Side-chain recognition between a minibinder and Abitram

The site on Abitram, from Polyphaga, posed a problem of mixed chemistry. Aliphatic side chains and tyrosine rings lay among amides and charged groups, so a partner had to cover nonpolar surface while compensating any polar group that it took out of water.

The target sequence was: MIQPDIIDSIDLNSVNAFLPVSDRYYKHKYCIKFSTKEQNLDQRVSFHTNRICMISLAENHPVMKNNKKVAKINCTIDEKINRLLNSTSGKGKRGAQKLMENSILCYIECEDGDVYPVYSCVQGKLLEINENLISNPNLLVTNPVDKGYIALVLPMLNVYESMKNSMLDADEYSKL

The starting design, a helical minibinder of 80 residues, was: MEKAYELLLQVLQRIEEALKGKMSKKDFIELMILHIRFVTGSISEEDAEKVRRILRKYGDEYAEQFDRAYERYKRAAKNQ

Backbone model:
């Protein structure tokens, strides 16, 4: 049986209008394990209700905290790995690039000369690097949880819950 | 505009739920990525066309319901 009209079945009054849209569709978690006393590299991992993870910079990351101007996002990790080729590699690239939690997704190159690695934080497969950051890198600072996210990663199912639970929630992160 | 945007997101979510287990893995993953783009506010006509094309494979009614929500969203955004 074909489903009835979906639009007419939606009750917008039941939507929690006090939450931002992003908070209704994401559980925001924070990965701090790559930060040191010398360099904060805190990242946000946003777990979508469909399981896909969105990677962005967290509030205490120097780029965010100091509102740095970003010159470029460098997705060439080494001579063999270019994260932008993930979606354009054809034959032999069955499925996306595999990521470990400590896999580097890109380097953020700031106008002041500082360079920051961005880690996957998520064991899984790279779905995309946000190509809007290639032409408009400052979006990662101005719109970190919407237009300026860094990457989408599909987490491995067998580690999904343990990985999610190992990260700080927003309340825990804000106390740092 | 807030209501039209929320309607669009909920329509997509309901379609994903209705088609879970009925879509190819590739199509389902692509639809999930497009939903994320819509949640992030990066809603383009190109992405809407991709949603439409995917949904038609599984039933014209899904594409039509998406289009009704998307057109309402576009009208609301145009009135800004």
């Amino acid at each position: 049986m074909i489903q009835p009209d979906i639009i007419d079945s939606i009750d917008l009054n039941s939507v929690n209008a006090f939450l931002p849209v992003s908070d209704r569709y994401y559980k925001h978690k924070y990965c701090i394990k790559f930060s040191t006393k010398e360099q904060n590299l805190d990242q946000r991992v946003s777990f979508h209700t469909n399981r896909i993870c969105m990677i962005s910079l967290a509030e205490n990351h120097p780029v965010m905290k100091n509102n740095k101007k970003v010159a470029k996002i460098n997705c060439t990790i080494d001579e063999k790995i270019n994260r932008l080729l993930n979606s354009t590699s054809g034959k032999g690239k069955r499925g996306a690039q595999k990521l470990m939690e400590n896999s580097i997704l890109c380097y953020i190159e700031c106008e002041d000369g500082d360079v920051y690695p961005v880690y996957s934080c998520v064991q899984g497969k790279l779905l995309e690097i946000n190509e809007n950051l290639i032409s408009n890198p400052n979006l990662l600072v101005t719109n970190p949880v919407d237009k300026g996210y860094i990457a989408l990663v599909l987490p491995m199912l067998n580690v999904y819950e343990s990985m999610k639970n190992s990260m700080l929630d927003a309340d825990e992160y804000s106390k740092l | 505009m807030e209501k039209a945007y929320e309607l669009l997101l909920q329509v997509l979510q309901r379609i994903e739920e209705a088609l879970k287990g009925k879509m190819s893995k590739k199509d389902f993953i692509e639809l999930m990525i497009l939903h994320i783009r819509f949640v992030t506010g990066s809603i383009s006509e190109e992405d809407a066309e991709k949603v439409r094309r995917i949904l038609r494979k599984y039933g014209d009614e899904y594409a039509e319901q998406f289009d009704r929500a998307y057109e309402r969203y576009k009208r609301a955004a145009k009135n800004q």

Each trial altered the best design so far, called the parent. All structures were computed, and effects on binding were estimated from the modelled interfaces rather than measured.

The first trial, K3Y, replaced a lysine in the binder's first helix that rested against target Leu12. Predicted binding was essentially unchanged. The tyrosine met the same leucine, while binder Leu7 lost touch with it and binder His35 with target Tyr25. The ring apparently offered no net gain, and Lys3 stayed.

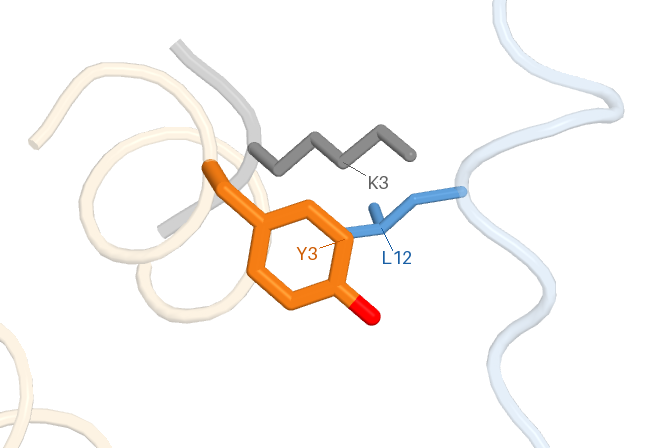
K3Y beside target Leu12, with the old side chain in gray, the new one in orange and the target in blue. Throughout, dashed lines are the polar contacts of just the one model drawn; the text counts only contacts that most of the models share.

V39I lengthened a valine in the binder's second helix that lay against target Tyr25 and Tyr26. This made little difference to predicted binding. Ile39 kept both tyrosines and reached target His48, but binder His35 parted from Tyr25, so one contact may have been traded for another. The parent was retained.

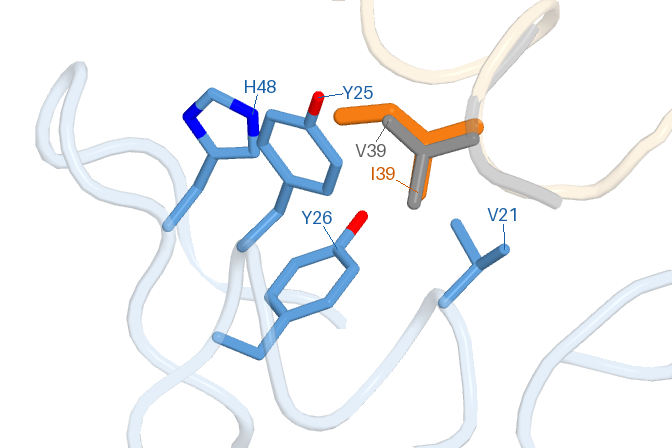
V39I with target Val21, Tyr25, Tyr26 and His48.

L7M/R37M changed a leucine nestled among target Ile7, Ile10 and Leu12, and an arginine that formed a salt bridge with target Glu128. The pair was predicted to be neutral and was set aside. Met7 preserved the leucine's contacts, whereas Met37 exchanged the salt bridge for packing against target Tyr149. Elsewhere, binder Gln13 gained a hydrogen bond to target Thr49 and binder Ile15 met target Ile6, but binder Lys20 approached the like charge of target Arg51. Gains and losses may have cancelled.

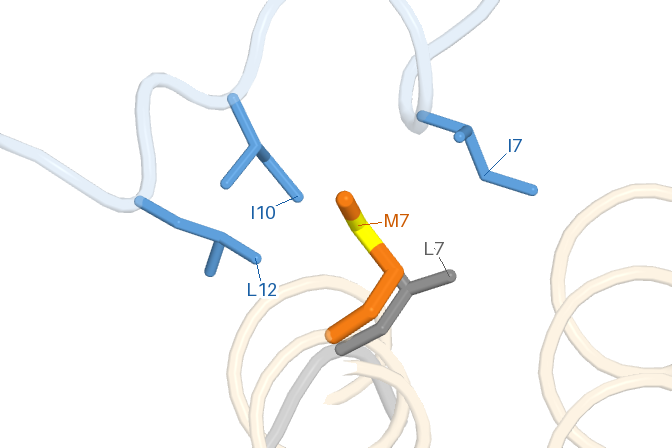
L7M with target Ile7, Ile10 and Leu12.

In A18Y/Q65S, the alanine had no consistent partner, while the glutamine, in the fourth helix, lay against target Asp5 and Ile6 and hydrogen-bonded to the Ile6 backbone. Modelled binding stayed level, and the parent stood. Tyr18 found no steady partner either, and Ser65 hydrogen-bonded to Asp5. Binder Val11 left Ile6 as binder Arg72 met target Ile7, suggesting a redistribution of contacts without net benefit.

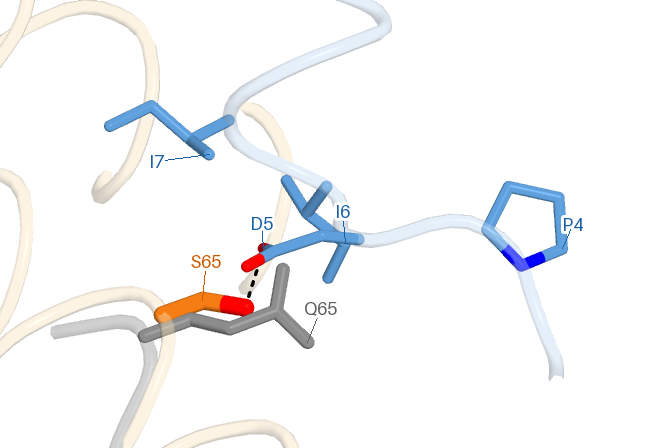
Q65S with target Pro4, Asp5, Ile6 and Ile7.

E6D shortened a first-helix glutamate that touched target Leu12 and Val15, paired with Arg24 and hydrogen-bonded to Tyr25. No appreciable change in binding was predicted. Of those interactions, the aspartate kept only the salt bridge, which suggested that charge mattered more here than reach. Glu6 remained.

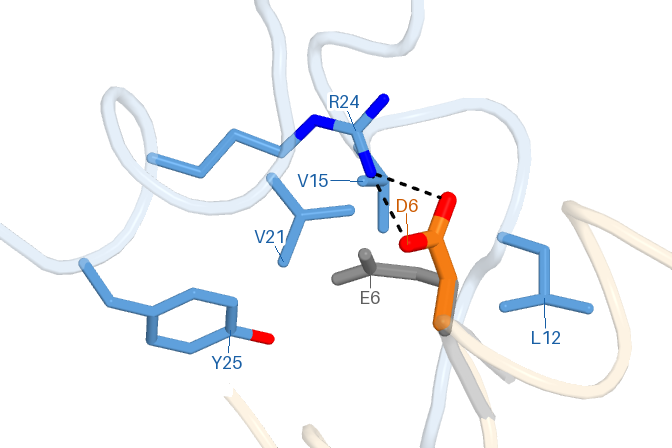
E6D with target Leu12, Val15, Arg24 and Tyr25.

I36Q/V39M altered neighbouring turns of the second helix, where Ile36 sat on target strand residues His48, Ile52 and Leu152, and Val39 on target Tyr25 and Tyr26. The combination was predicted to impair binding and was discarded. The binder could not be placed reliably, so there were no trustworthy contacts to explain the result, and neither substitution could be blamed alone.

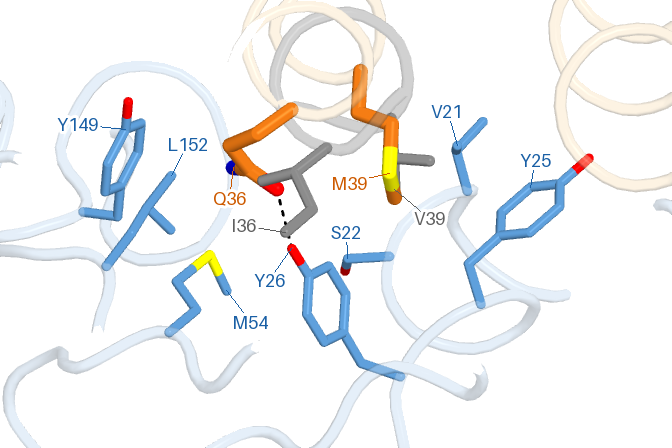
I36Q/V39M with target Tyr25, Tyr26, Met54, Tyr149 and Leu152.

I36T/T40N replaced the same isoleucine together with a threonine that leaned on target Asp146 and Tyr149. This pair was predicted to improve binding greatly, and the variant became the parent. Thr36 still met target His48 and Leu152 and added a hydrogen bond to Asn50. Asn40 preserved the packing at its position and hydrogen-bonded to target Tyr26. Compact polar side chains probably suited this mixed surface by satisfying its polar groups while still covering it, although their separate contributions were not isolated.

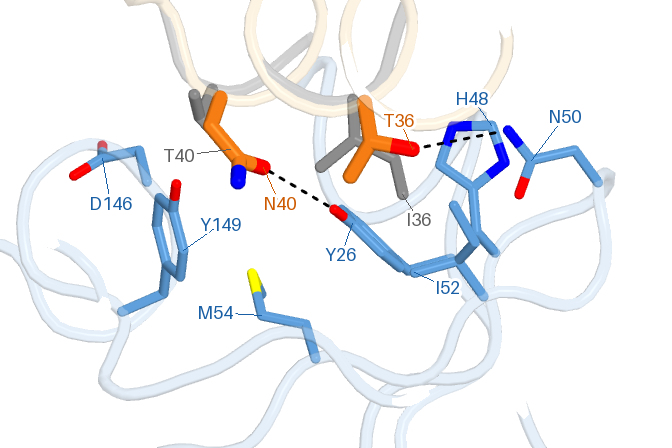
I36T/T40N with target Tyr26, His48, Asn50, Asp146 and Tyr149.

K3E reversed the charge of a lysine that, in the new parent, only grazed target Leu12 and Asn13. The predicted effect was negligible, and the substitution was not kept. Glu3 rested on Leu12, and binder Gln10 gained a hydrogen bond to target Tyr25. Together with the earlier tyrosine, this suggested a position largely indifferent to side-chain chemistry.

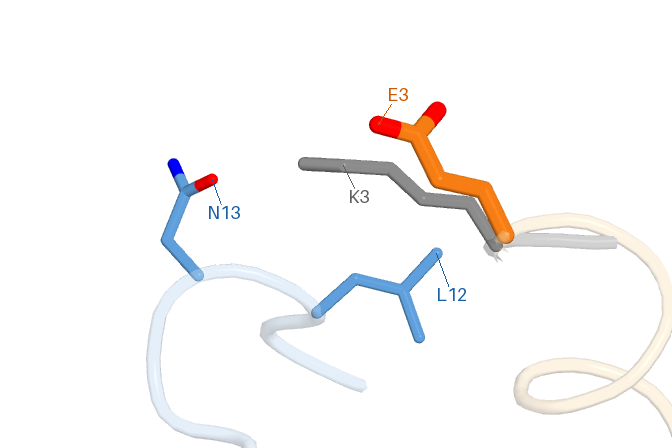
K3E with target Leu12 and Asn13.

Q13I/Q65L exchanged two amides for hydrocarbons. Binder Gln13 had been hydrogen-bonded to target Thr49, and Gln65 to the backbone of target Ile6 and Ile7 while touching Asp5 and Ile6. The change was predicted to impair binding severely and was rejected. Ile13 lay against target Tyr25 and Leu65 against Ile6 and Ile7, but neither side chain could hydrogen-bond. Among other losses, binder Arg14 gave up its bond to target Ser9. Nonpolar contact apparently could not replace these polar links, though either substitution might have dominated.

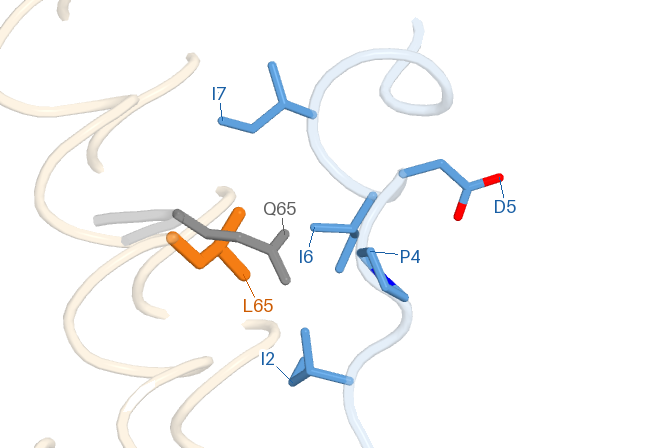
Q65L with target Pro4, Asp5, Ile6 and Ile7.

E2R replaced a glutamate near the binder's amino terminus that had no lasting contact with the target. Binding was predicted to remain much the same. Arg2 reached the backbone of target Leu19 with a hydrogen bond but also came near target Arg24, and repulsion may have offset the gain. The parent kept Glu2.

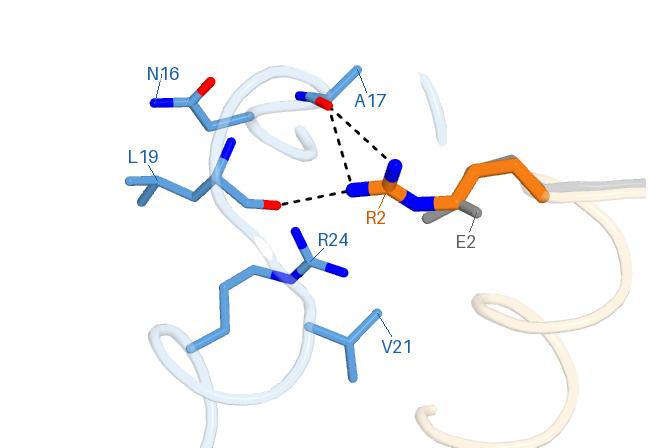
E2R with target Asn16, Leu19, Val21 and Arg24.

S42I changed a serine in the loop after the second helix, where it only brushed target Asn132 and Lys147. The substitution was predicted to improve binding and was carried forward. Ile42 settled against target Lys147 and Tyr149. A lysine's methylene chain and a tyrosine's ring both offer nonpolar surface, which isoleucine probably covered better than serine had.

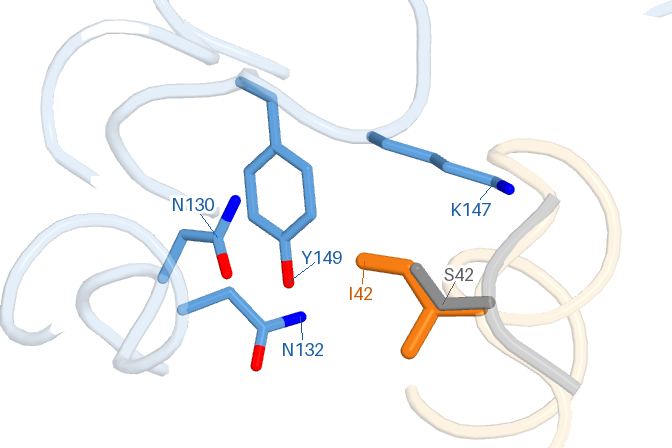
S42I with target Asn130, Asn132, Lys147 and Tyr149.

Q10A/I42D trimmed a first-helix glutamine lying on target Ile10 and placed a carboxylate where Ile42 met target Lys147 and Tyr149. Together they were predicted to impair binding sharply, so the parent stood. Ala10 still touched Ile10, while Asp42 hydrogen-bonded to target Asn132 but lost the isoleucine's packing and formed no salt bridge with Lys147. Binder Glu6 also lost contact with target Leu12 and Tyr25. Uncovering the nonpolar patch was a plausible cause, although the alanine may have contributed.

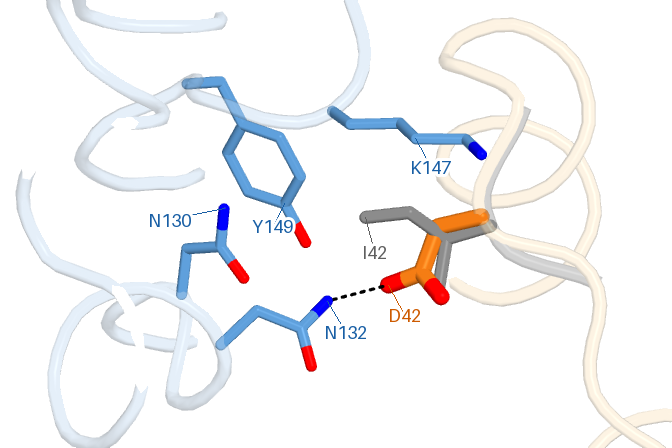
I42D with target Asn130, Asn132, Lys147 and Tyr149.

H35F exchanged one ring for another at a second-helix position that abutted target Tyr25. Phenylalanine was predicted to improve binding, and it entered the parent. It contacted target His48 as well as Tyr25, and binder Glu16 gained packing against target Asn50. The larger, less polar ring likely fitted the target's aromatic side chains more fully and cost less to remove from water.

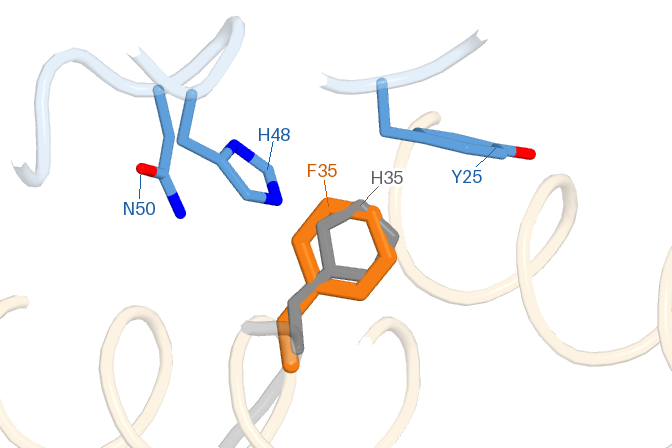
H35F with target Tyr25, His48 and Asn50.

R68K altered a fourth-helix arginine that paired with target Asp5 and lay along target Ile7. Predicted binding held steady, and Arg68 was retained. Lysine reproduced both interactions, suggesting that a positive charge on a long aliphatic stem was sufficient.

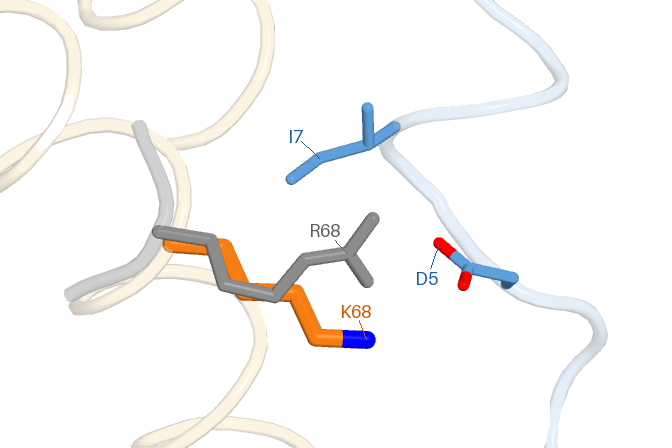
R68K with target Asp5 and Ile7.

E6D then recurred in the current parent, whose glutamate again engaged target Leu12, Val15, Arg24 and Tyr25. As before, it was predicted to leave binding about the same and was not adopted. Asp6 held only the salt bridge to Arg24, while binder Leu9 gained contact with target Val21. The glutamate's other contacts again appeared dispensable.

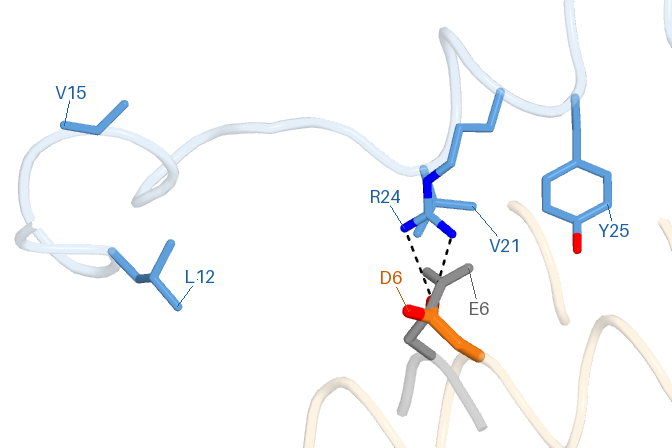
E6D with target Leu12, Val15, Val21, Arg24 and Tyr25.

V39W put an indole in place of the valine beside target Tyr25 and Tyr26. It was predicted to impair binding greatly and was dropped. Trp39 touched target Tyr25 and His48 but lost Tyr26. Binder Gln13 and Glu16 lost their hydrogen bonds to target Thr49 and Asn50, respectively, and binder Val11 left target Ile7. Since isoleucine had been tolerated earlier, the much bulkier ring probably exceeded the available room and shifted the first helix against the target.

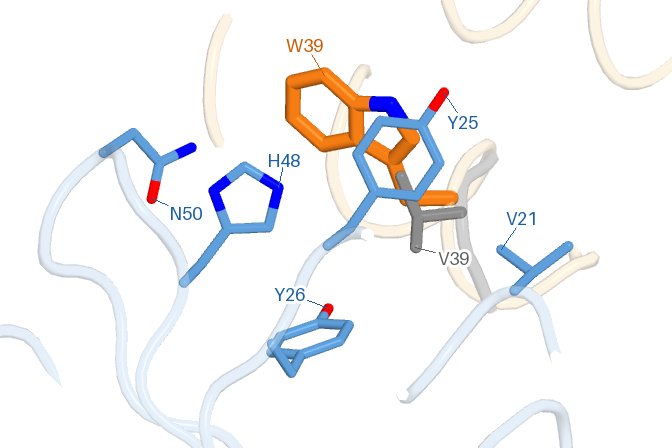
V39W with target Tyr25, Tyr26, His48 and Asn50.

The best design overall carried H35F/I36T/T40N/S42I. Its interface was modelled with confidence, and it was predicted to bind far better than the starting design.

Its sequence was: MEKAYELLLQVLQRIEEALKGKMSKKDFIELMILFTRFVNGIISEEDAEKVRRILRKYGDEYAEQFDRAYERYKRAAKNQ

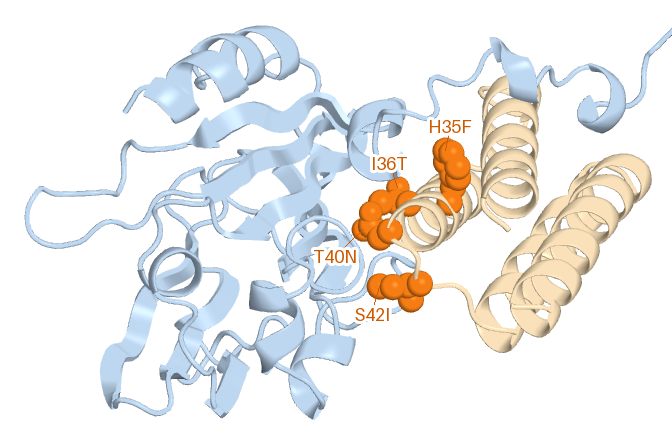
The final complex, with the target in pale blue, the binder in pale orange and the H35F/I36T/T40N/S42I side chains as orange spheres.

The predictions favored a second helix and adjoining loop that matched the target's mixed chemistry. On the binder, this meant a nonpolar ring at position 35 against target Tyr25 and His48, a small branched residue at 39 against target Tyr25 and Tyr26, and a hydrophobic residue at 42 against target Lys147 and Tyr149. Among these, binder Thr36 and Asn40, favored as a pair, supplied hydrogen bonds to target Asn50 and Tyr26.

Around that centre, the favored design kept nonpolar residues at 7 and 11 on target Ile7 and Ile10, an acid at 6 for target Arg24, a base at 68 for target Asp5, and hydrogen-bonding side chains at 13 and 65. Binder positions 2 and 3 appeared permissive. The predictions argued against tryptophan at 39 and against three combinations whose parts were never separated: glutamine at 36 with methionine at 39, aliphatic residues at both 13 and 65, and alanine at 10 with aspartate at 42.